Target, a DUF1476 domain-containing protein: MSTFNDREDAFEAKYAHDEALKFKAQARRNKALALWAADKLGLTGADVDAYALALIEADLEEGGDQDVFRKLKADFEAKGVDVSEHRIRRTMDELLEEAVKSLKSQA

Starting design, a 72-residue minibinder: PKYPMSLKRRVFLQKAVGDLLGEEFGDLVYKILMENSGVEFSKEEIDEIFAKVLELNQEEFLKFLLNKIKQN

Predicted starting complex, target first:
């Protein structure tokens, strides 16, 4: 029934949709992650919003999640916040999973 | 070097604008970015656009964004 062109168009449309869903989950994750980190760093008000944007900037770099991780670790170390690398990675994973689940429930 | 704003950056900007300036306005900004998806920006220009989300209200940001698109 479908032609080869129709199958490739459907594949490309699904690929673009999956990429957009991935990025929406990451953006939602980064907001939640910023709130979590800001609490531990003692940030309030406008400083929380600024921190959320800084995490987005880190995520836009080539390293993506690794740059987000490095920023969190560096910021915690600078403030003497005792959060292990394992805890940071686990939190990033958990919040991404929650974001994906939330976005899929909205579809 | 300049490149079109990636899908990732457009989504991130939508969320940043939505969180700080209102969800409906974030949706409007995203629509503008999609309608102008071929417009190219440097990394510095993208950084500036995100920084302006913290500085500007809705009207100011819209004028800023449209002017930035026009310049590129």
């Amino acid at each position: 029934m479908s032609t080869f062109n129709d199958r490739e168009d459907a594949f490309e449309a699904k690929y673009a949709h999956d990429e957009a869903l991935k990025f929406k989950a990451q953006a939602r994750r980064n907001k939640a992650l910023a709130l979590w980190a800001a609490d531990k760093l003692g940030l309030t008000g406008a400083d929380v919003d600024a921190y959320a944007l800084a995490l987005i900037e880190a995520d836009l770099e080539e390293g993506g999640d690794q740059d987000v991780f490095r920023k969190l670790k560096a910021d915690f170390e600078a403030k003497g916040v005792d959060v292990s690398e394992h805890r940071i990675r686990r939190t990033m994973d958990e919040l991404l999973e929650e974001a994906v689940k939330s976005l899929k429930s909205q579809a | 070097p300049k490149y079109p704003m990636s899908l990732k950056r457009r989504v991130f900007l939508q969320k940043a604008v939505g969180d700080l300036l209102g969800e409906e306005f974030g949706d409007l900004v995203y629509k503008i970015l999609m309608e102008n998806s071929g417009v190219e920006f440097s990394k510095e220009e993208i950084d500036e656009i995100f920084a302006k989300v913290l500085e500007l209200n809705q009207e100011e940001f819209l004028k800023f964004l449209l002017n930035k698109i026009k310049q590129n």

The site is a mostly helical face of the target, where the nonpolar Phe23, Ala27, Leu53, Ile56 and Leu60 lie among charged residues, including Arg28, Lys31, Asp49, Glu57, Asp59 and Glu61. The binder meets it with helices 1 and 3. Each variant is made from the current lead, the best design so far, and compared with it. All structures and binding effects here are computed rather than measured, so they may be mistaken.

## Variant 1

Q: How does K8L+D47R compare with the starting design?

A: It scores far below. In the start, binder Lys8 on helix 1 lies against target Phe23 and Leu60 and holds Asp59 through a salt bridge and a hydrogen bond to its backbone. Leucine's side chain can make neither bond, a loss that may outweigh removing binder Asp47 from beside the like-charged target Glu57. The variant has no reliable pose in which to check this.

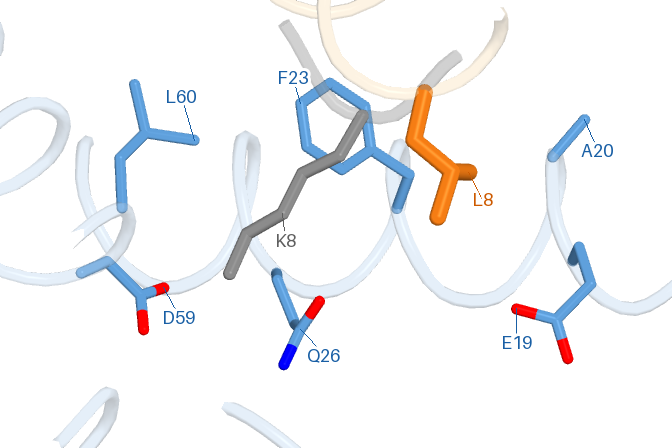
K8L near target Phe23, Asp59 and Leu60, with the old side chain in gray, the new one in orange and target residues in blue. Throughout, dashed lines are the polar contacts of just the one model drawn; only those that persist from model to model count as bonds in the text.

## Variant 2

Q: What does L54H do on helix 3?

A: It ranks far worse, and the binder can no longer be placed with confidence. Binder Leu54 rests against target Asp49, Ala50 and Leu53. Histidine's flat, polar ring is probably a poor match for the nonpolar part of that patch.

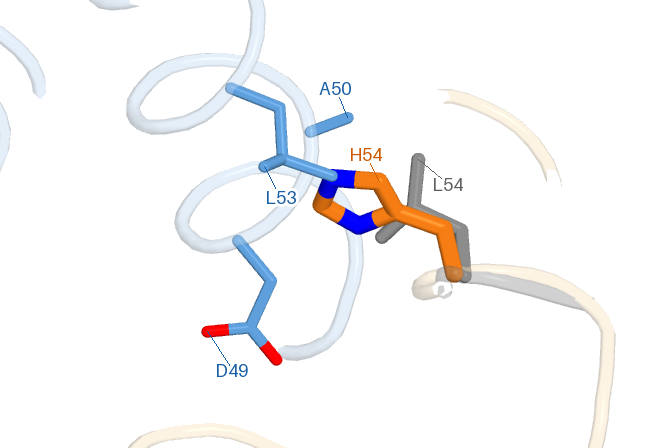
L54H, laid onto the starting pose, beside target Asp49, Ala50 and Leu53.

## Variant 3

Q: Where does L7K+A16Q land?

A: Far behind the start. Binder Leu7 lies over target Glu19, Ala20 and Phe23, while binder Ala16 just reaches target Leu53 and Ile56. Both substitutions bring long polar side chains toward nonpolar surface, which may be the cost, but no dependable pose emerges and their effects cannot be separated.

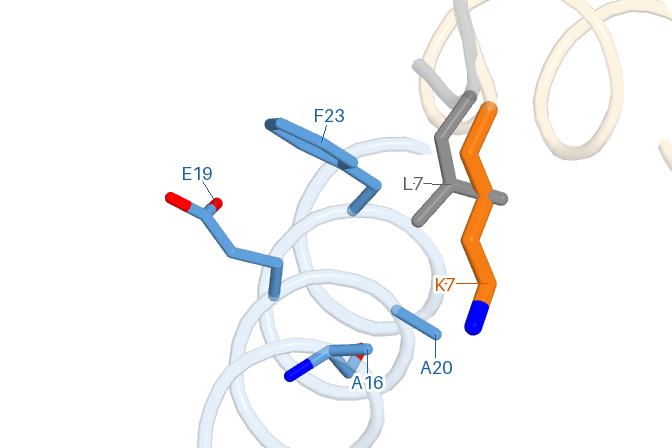
L7K, overlaid on the starting pose, with target Glu19, Ala20 and Phe23.

## Variant 4

Q: What happens when K8H+R9L replaces two neighboring basic residues?

A: The variant scores far below the start, with no settled binding geometry. Binder Arg9 touches target Leu60, as leucine plausibly could. The likelier problem is binder His8, which is shorter than lysine and mostly uncharged, and so ill suited to bridging to target Asp59.

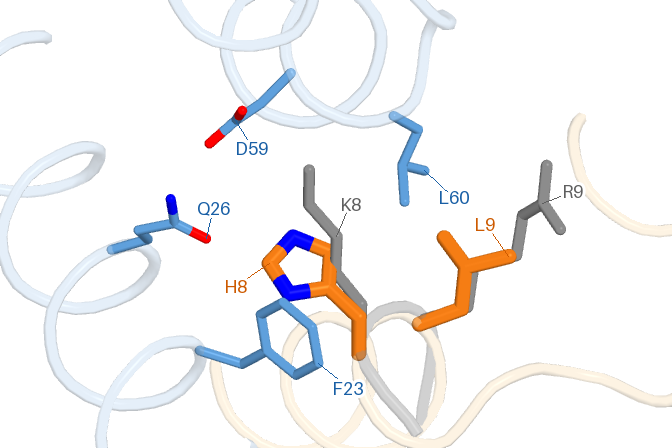
K8H+R9L, placed on the starting pose, near target Phe23, Asp59 and Leu60.

## Variant 5

Q: How does D19Q+F50W fare?

A: It comes out far behind in the prediction. In the start, binder Asp19 touches target Lys31, and binder Phe50 sits on target Ile56 and Leu60. Glutamine gives up a complementary charge and tryptophan may be too bulky, but without a trustworthy pose both ideas are conjecture.

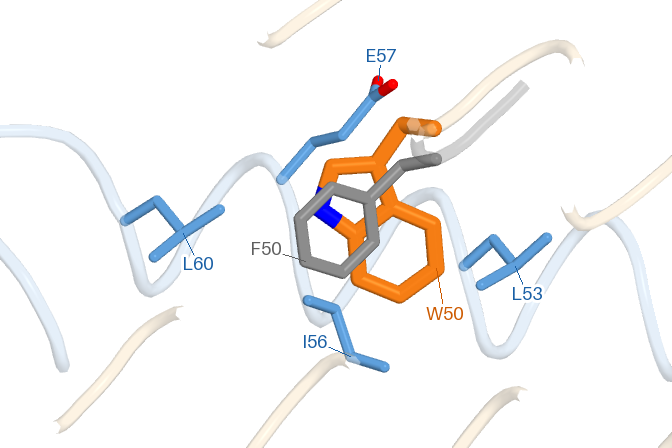
F50W, laid onto the starting pose, among target Leu53, Ile56, Glu57 and Leu60.

## Variant 6

Q: And L7I+D19Y?

A: This pair ranks far worse, and the start remains the current lead. Isoleucine moves the branch of binder residue 7 nearer the backbone, and tyrosine swaps the acid near target Lys31 for a large neutral ring. The modelled complex is too uncertain to show which matters.

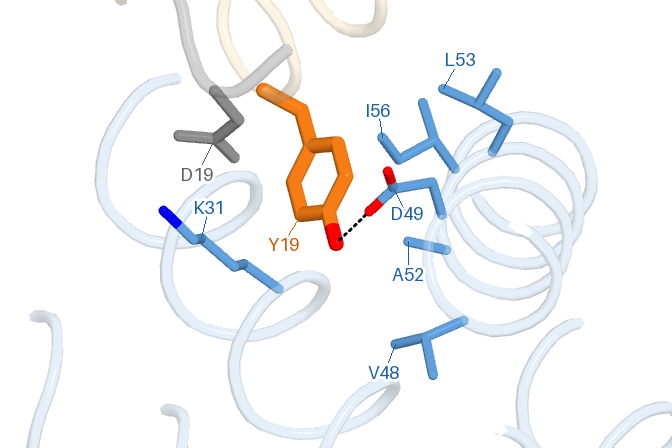
D19Y with target Lys31, Asp49, Leu53 and Ile56.

## Variant 7

Q: What follows from reversing a helix 1 charge with K15E?

A: The variant scores far above the start and becomes the current lead. Binder Lys15 touches target Ala27 but puts its positive charge close to target Arg28. Glu15 keeps the Ala27 contact, lies against Arg28 and forms a salt bridge with it, so the gain most likely comes from turning repulsion into attraction.

Other contacts follow: binder Val11 reaches target Ala20, binder Phe12 reaches target Phe23, and binder Phe50 reaches target Leu53. Binder Asp47 also no longer sits close to target Glu57.

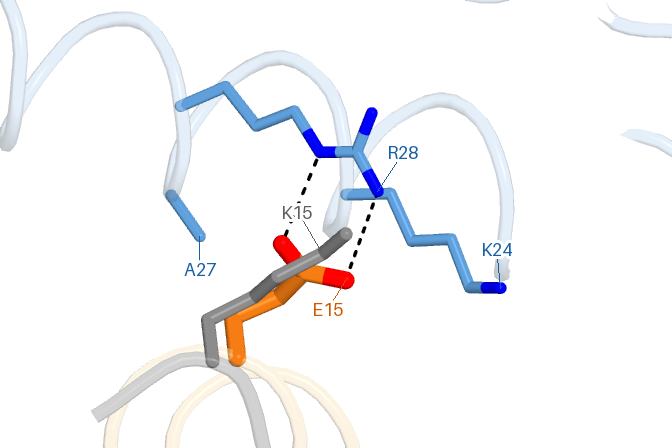
K15E beside target Lys24, Ala27 and Arg28.

## Variant 8

Q: How does F12I, one nonpolar residue for another, compare?

A: It falls far behind the current lead and yields no convincing pose. Binder Phe12 occupies the middle of the site, touching target Phe23, Gln26, Ala27, Ile56, Asp59 and Leu60. The shorter, branched isoleucine probably cannot span the surface that an aromatic ring covers.

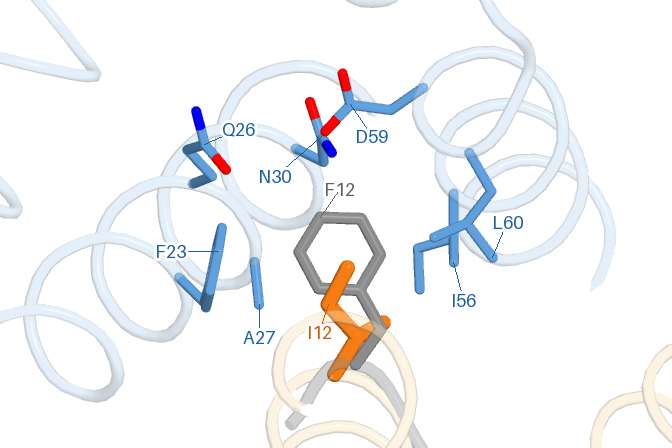
F12I amid target Phe23, Gln26, Ala27, Ile56, Asp59 and Leu60.

## Variant 9

Q: What is the effect of L7F+D19E?

A: The design ranks far worse. Binder Phe7 keeps leucine's partners, and binder Glu19 forms a salt bridge with target Lys31, which Asp19 only grazes in the current lead. Elsewhere, though, binder Val11, Glu15 and Leu20 lose their packing against target Ala20, Arg28 and Asp49, respectively. The larger side chains may shift the binder at a cost the new bridge cannot repay.

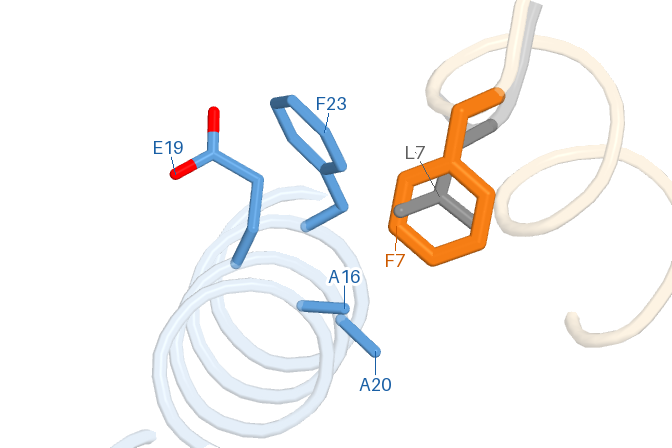
L7F against target Glu19, Ala20 and Phe23.

## Variant 10

Q: Where do the two charge reversals of R9E+D47K leave the design?

A: Ahead in the prediction, and both are carried forward. Binder Glu9 touches target Leu60 just as arginine does. Binder Asp47 has no steady partner, whereas Lys47 brushes target Glu57 and Glu61. A positive charge near those acids plausibly helps, but the contact is faint and neither substitution is tested alone.

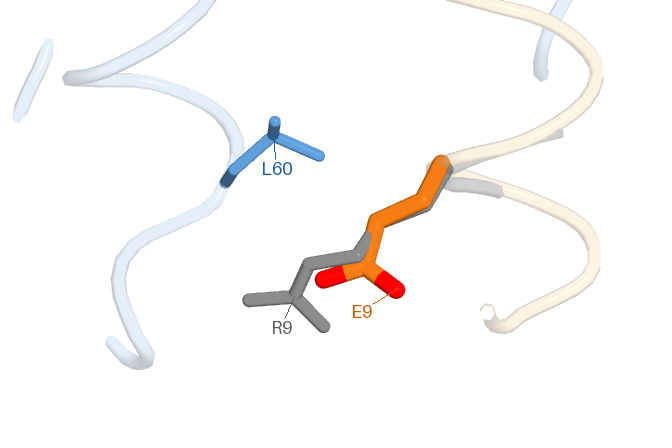
R9E next to target Leu60.

## Variant 11

Q: What does adding a hydroxyl with F12Y do?

A: The score is about level, so the current lead keeps Phe12. Binder Tyr12 retains all the ring's contacts and adds a hydrogen bond to target Asp59. That bond may only repay the cost of taking the hydroxyl out of water.

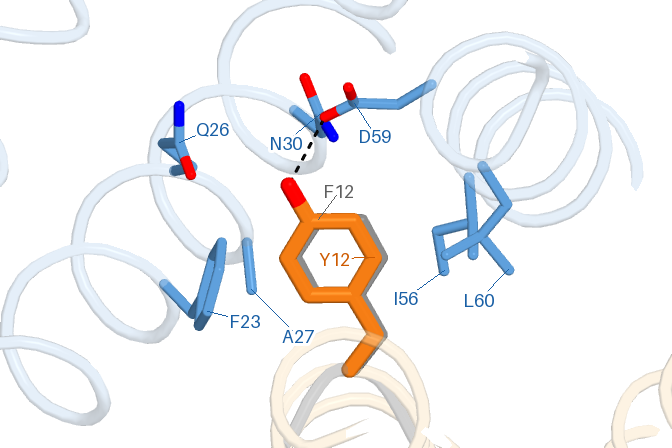
F12Y with target Phe23, Gln26, Ile56, Asp59 and Leu60.

## Variant 12

Q: How does L7E+E15S rank?

A: Worse than the current lead. Binder Glu7 keeps target Phe23 but lets go of target Glu19 and Ala20. Binder Ser15 loses the salt bridge to target Arg28 and scarcely reaches Ala27. Given the K15E result, that bridge is a likely part of the cost, and a new one between binder Asp19 and target Lys31 does not make up the difference.

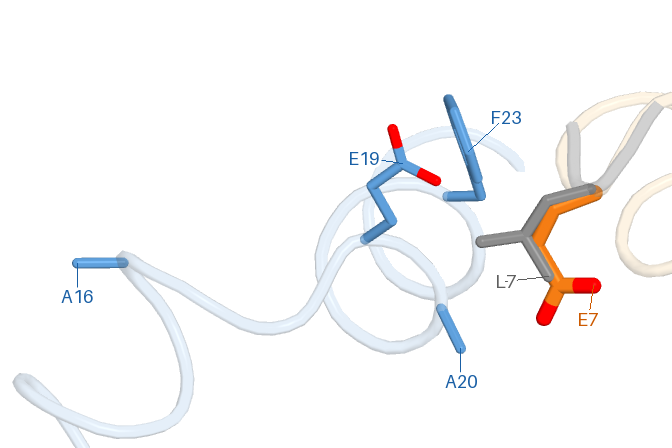
L7E near target Glu19, Ala20 and Phe23.

## Variant 13

Q: What comes of A16F+L20N?

A: It scores above the current lead and takes its place. Binder Phe16 rests on target Leu53 and Ile56, which alanine hardly reaches. Binder Asn20 keeps only a trace of leucine's contact with target Asp49, and binder Phe12 gives up target Ile56. Filling the space over a nonpolar patch seems the likeliest benefit, though the two substitutions cannot be credited separately.

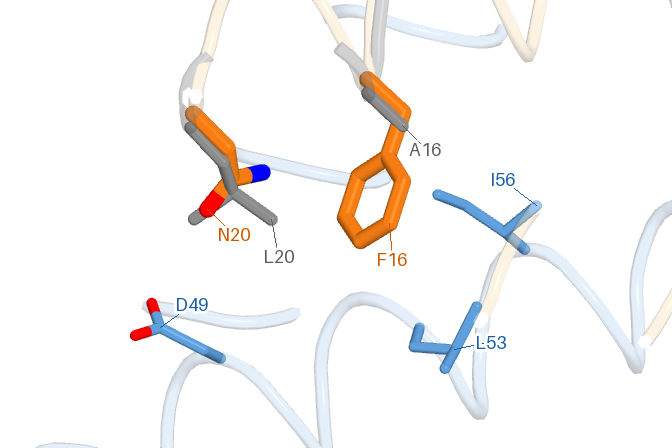
A16F+L20N beside target Asp49, Leu53 and Ile56.

## Variant 14

Q: How do the smaller side chains of L7S+E9T fare?

A: They rank about the same and are not kept. Binder Ser7 touches target Phe23 but loses target Glu19 and Ala20, while binder Thr9 still meets target Leu60. Leu7 thus appears dispensable here, which cautions against blaming position 7 alone for the earlier paired results.

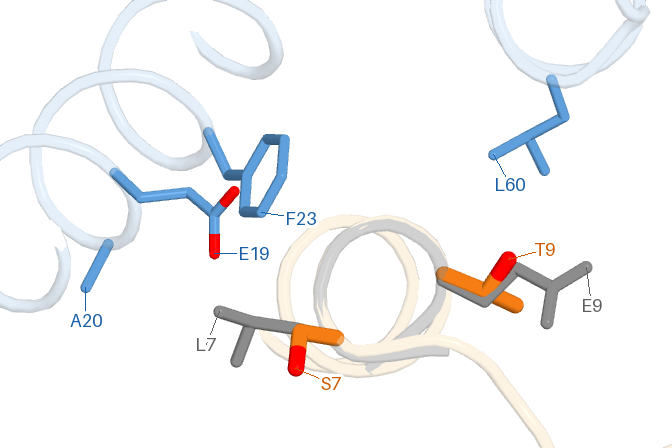
L7S+E9T with target Glu19, Ala20, Phe23 and Leu60.

## Variant 15

Q: What about V11I+Y30F?

A: The prediction is roughly a tie, and the current lead stands. Binder Ile11 meets the same target residues as valine, Ala20, Phe23 and Lys24, while binder Leu7 slips off target Ala20. Binder position 30, on helix 2, has no lasting contact with either ring.

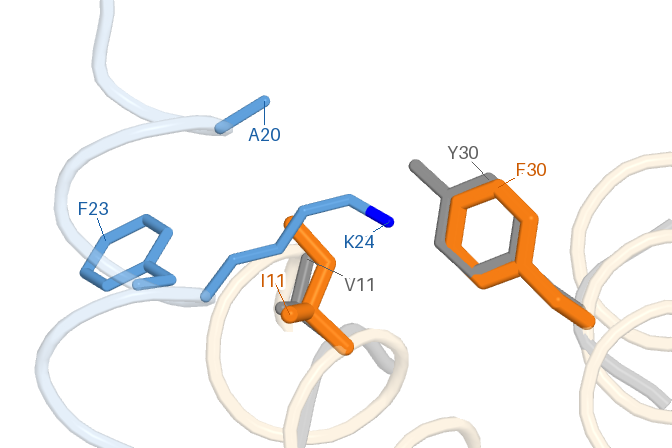
V11I+Y30F, with target Ala20, Phe23 and Lys24 drawn.

## Variant 16

Q: Where does K8S+E15D place?

A: Below the current lead. Binder Asp15 still bridges to target Arg28 and touches Ala27, but lacks glutamate's packing against target Lys24 and Arg28. Binder Ser8 keeps only target Phe23, losing Leu60 and both bonds to Asp59. Although binder Phe12 regains target Ile56, the shorter reach at one or both positions probably costs more.

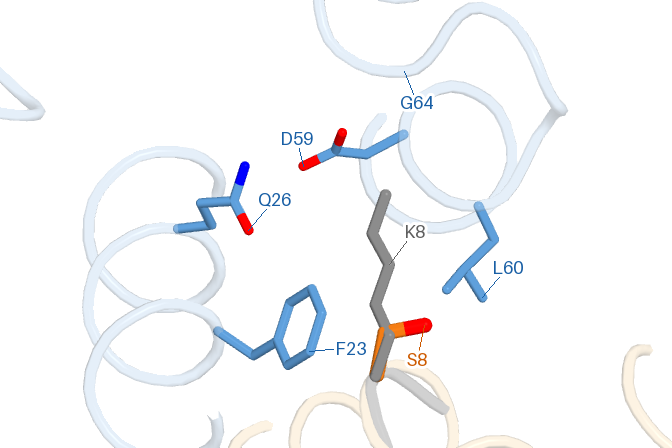
K8S near target Phe23, Asp59 and Leu60.

## Variant 17

Q: How does the combination F12Y+K63E score?

A: About even with the current lead, so neither substitution is adopted. Binder Tyr12 keeps the ring's packing and hydrogen-bonds to target Gln26 and Asp59, again with no evident benefit. Binder position 63, on helix 4, makes no steady contact as lysine or glutamate.

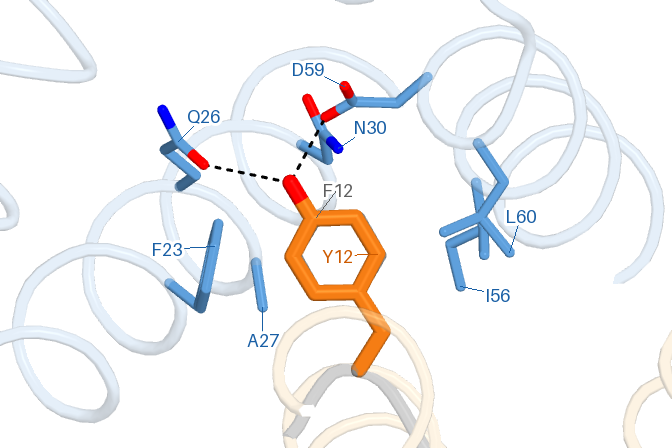
F12Y among target Phe23, Gln26, Ala27, Asp59 and Leu60.

## Variant 18

Q: What does F50V+L54K do on helix 3?

A: It comes out far behind. Binder Val50 only skims target Leu53, Ile56 and Leu60, which phenylalanine covers. Binder Lys54 gains a salt bridge to target Asp49 but leaves Leu53. On helix 1, binder Glu9 and Glu15 lose packing against target Leu60 and Arg28, respectively. An added charge pair apparently cannot replace so much nonpolar contact.

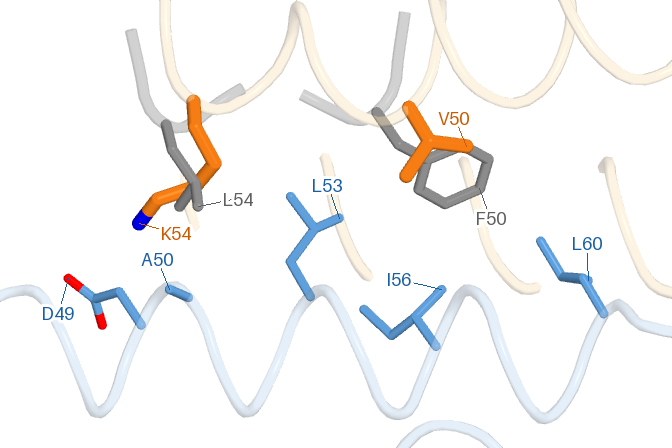
F50V+L54K facing target Asp49, Leu53, Ile56 and Leu60.

## Variant 19

Q: How do the larger side chains of A51Q+L54W compare?

A: They rank worse and are not kept. Binder Gln51, like alanine, only brushes target Leu53. Binder Trp54 keeps target Asp49 and Leu53 and adds Ala50, yet binder Leu7 and Glu15 lose packing against target Ala20 and Arg28, respectively. Extra bulk on helix 3 may nudge helix 1 out of position.

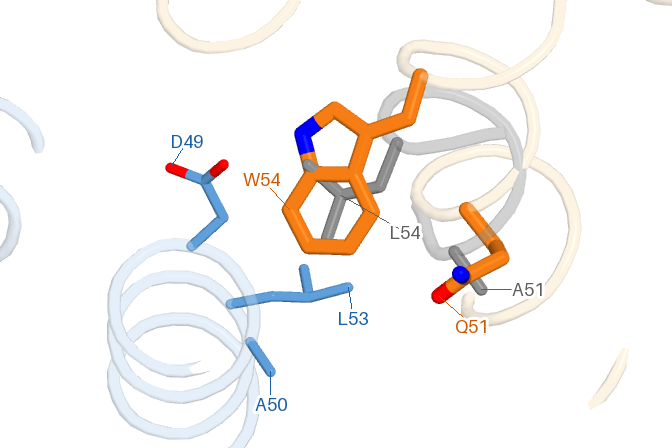
A51Q+L54W beside target Asp49, Ala50 and Leu53.

## What the target wants

The best design overall is variant 13, which carries R9E+K15E+A16F+L20N+D47K. It ranks far better than the start, and its interface is predicted with confidence.

Final sequence: PKYPMSLKERVFLQEFVGDNLGEEFGDLVYKILMENSGVEFSKEEIKEIFAKVLELNQEEFLKFLLNKIKQN

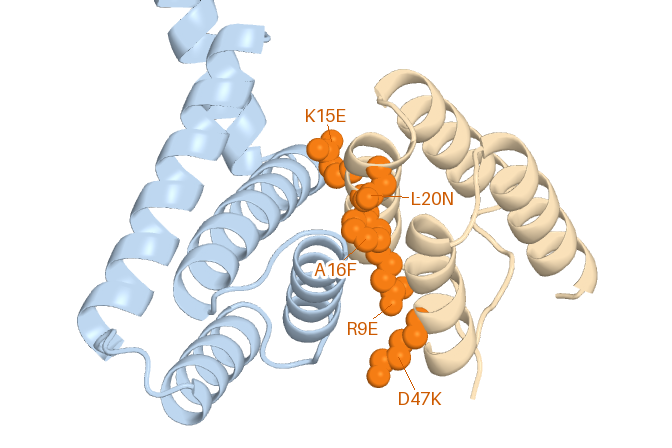
The whole final complex, with the target in pale blue, the binder in pale orange and the side chains that differ from the start as orange spheres.

The predictions favor an aromatic core on binder helices 1 and 3. Position 12 takes phenylalanine or tyrosine over target Phe23, Ala27 and Leu60. Binder Phe16, Phe50 and Leu54 cover the patch around target Leu53 and Ile56, although the evidence for positions 16 and 50 comes from paired substitutions.

Around that core, they favor complementary charges. The clearest case is binder Glu15 opposite target Arg28. Paired variants also support binder Lys8 at target Asp59 and, more tentatively, binder Lys47 near target Glu57 and Glu61. Binder Lys43 bridges to target Glu61 but is never varied. Binder positions 7, 9 and 11 appear to allow some latitude.

The predictions disfavor lysine at binder position 15, isoleucine at 12 and histidine at 54. Every pair that replaces binder Lys8, Asp19, Phe50 or Leu54 also falls behind. Extra hydrogen bonds bring no clear gain here, and no variant that adds a salt bridge while giving up packing comes out ahead.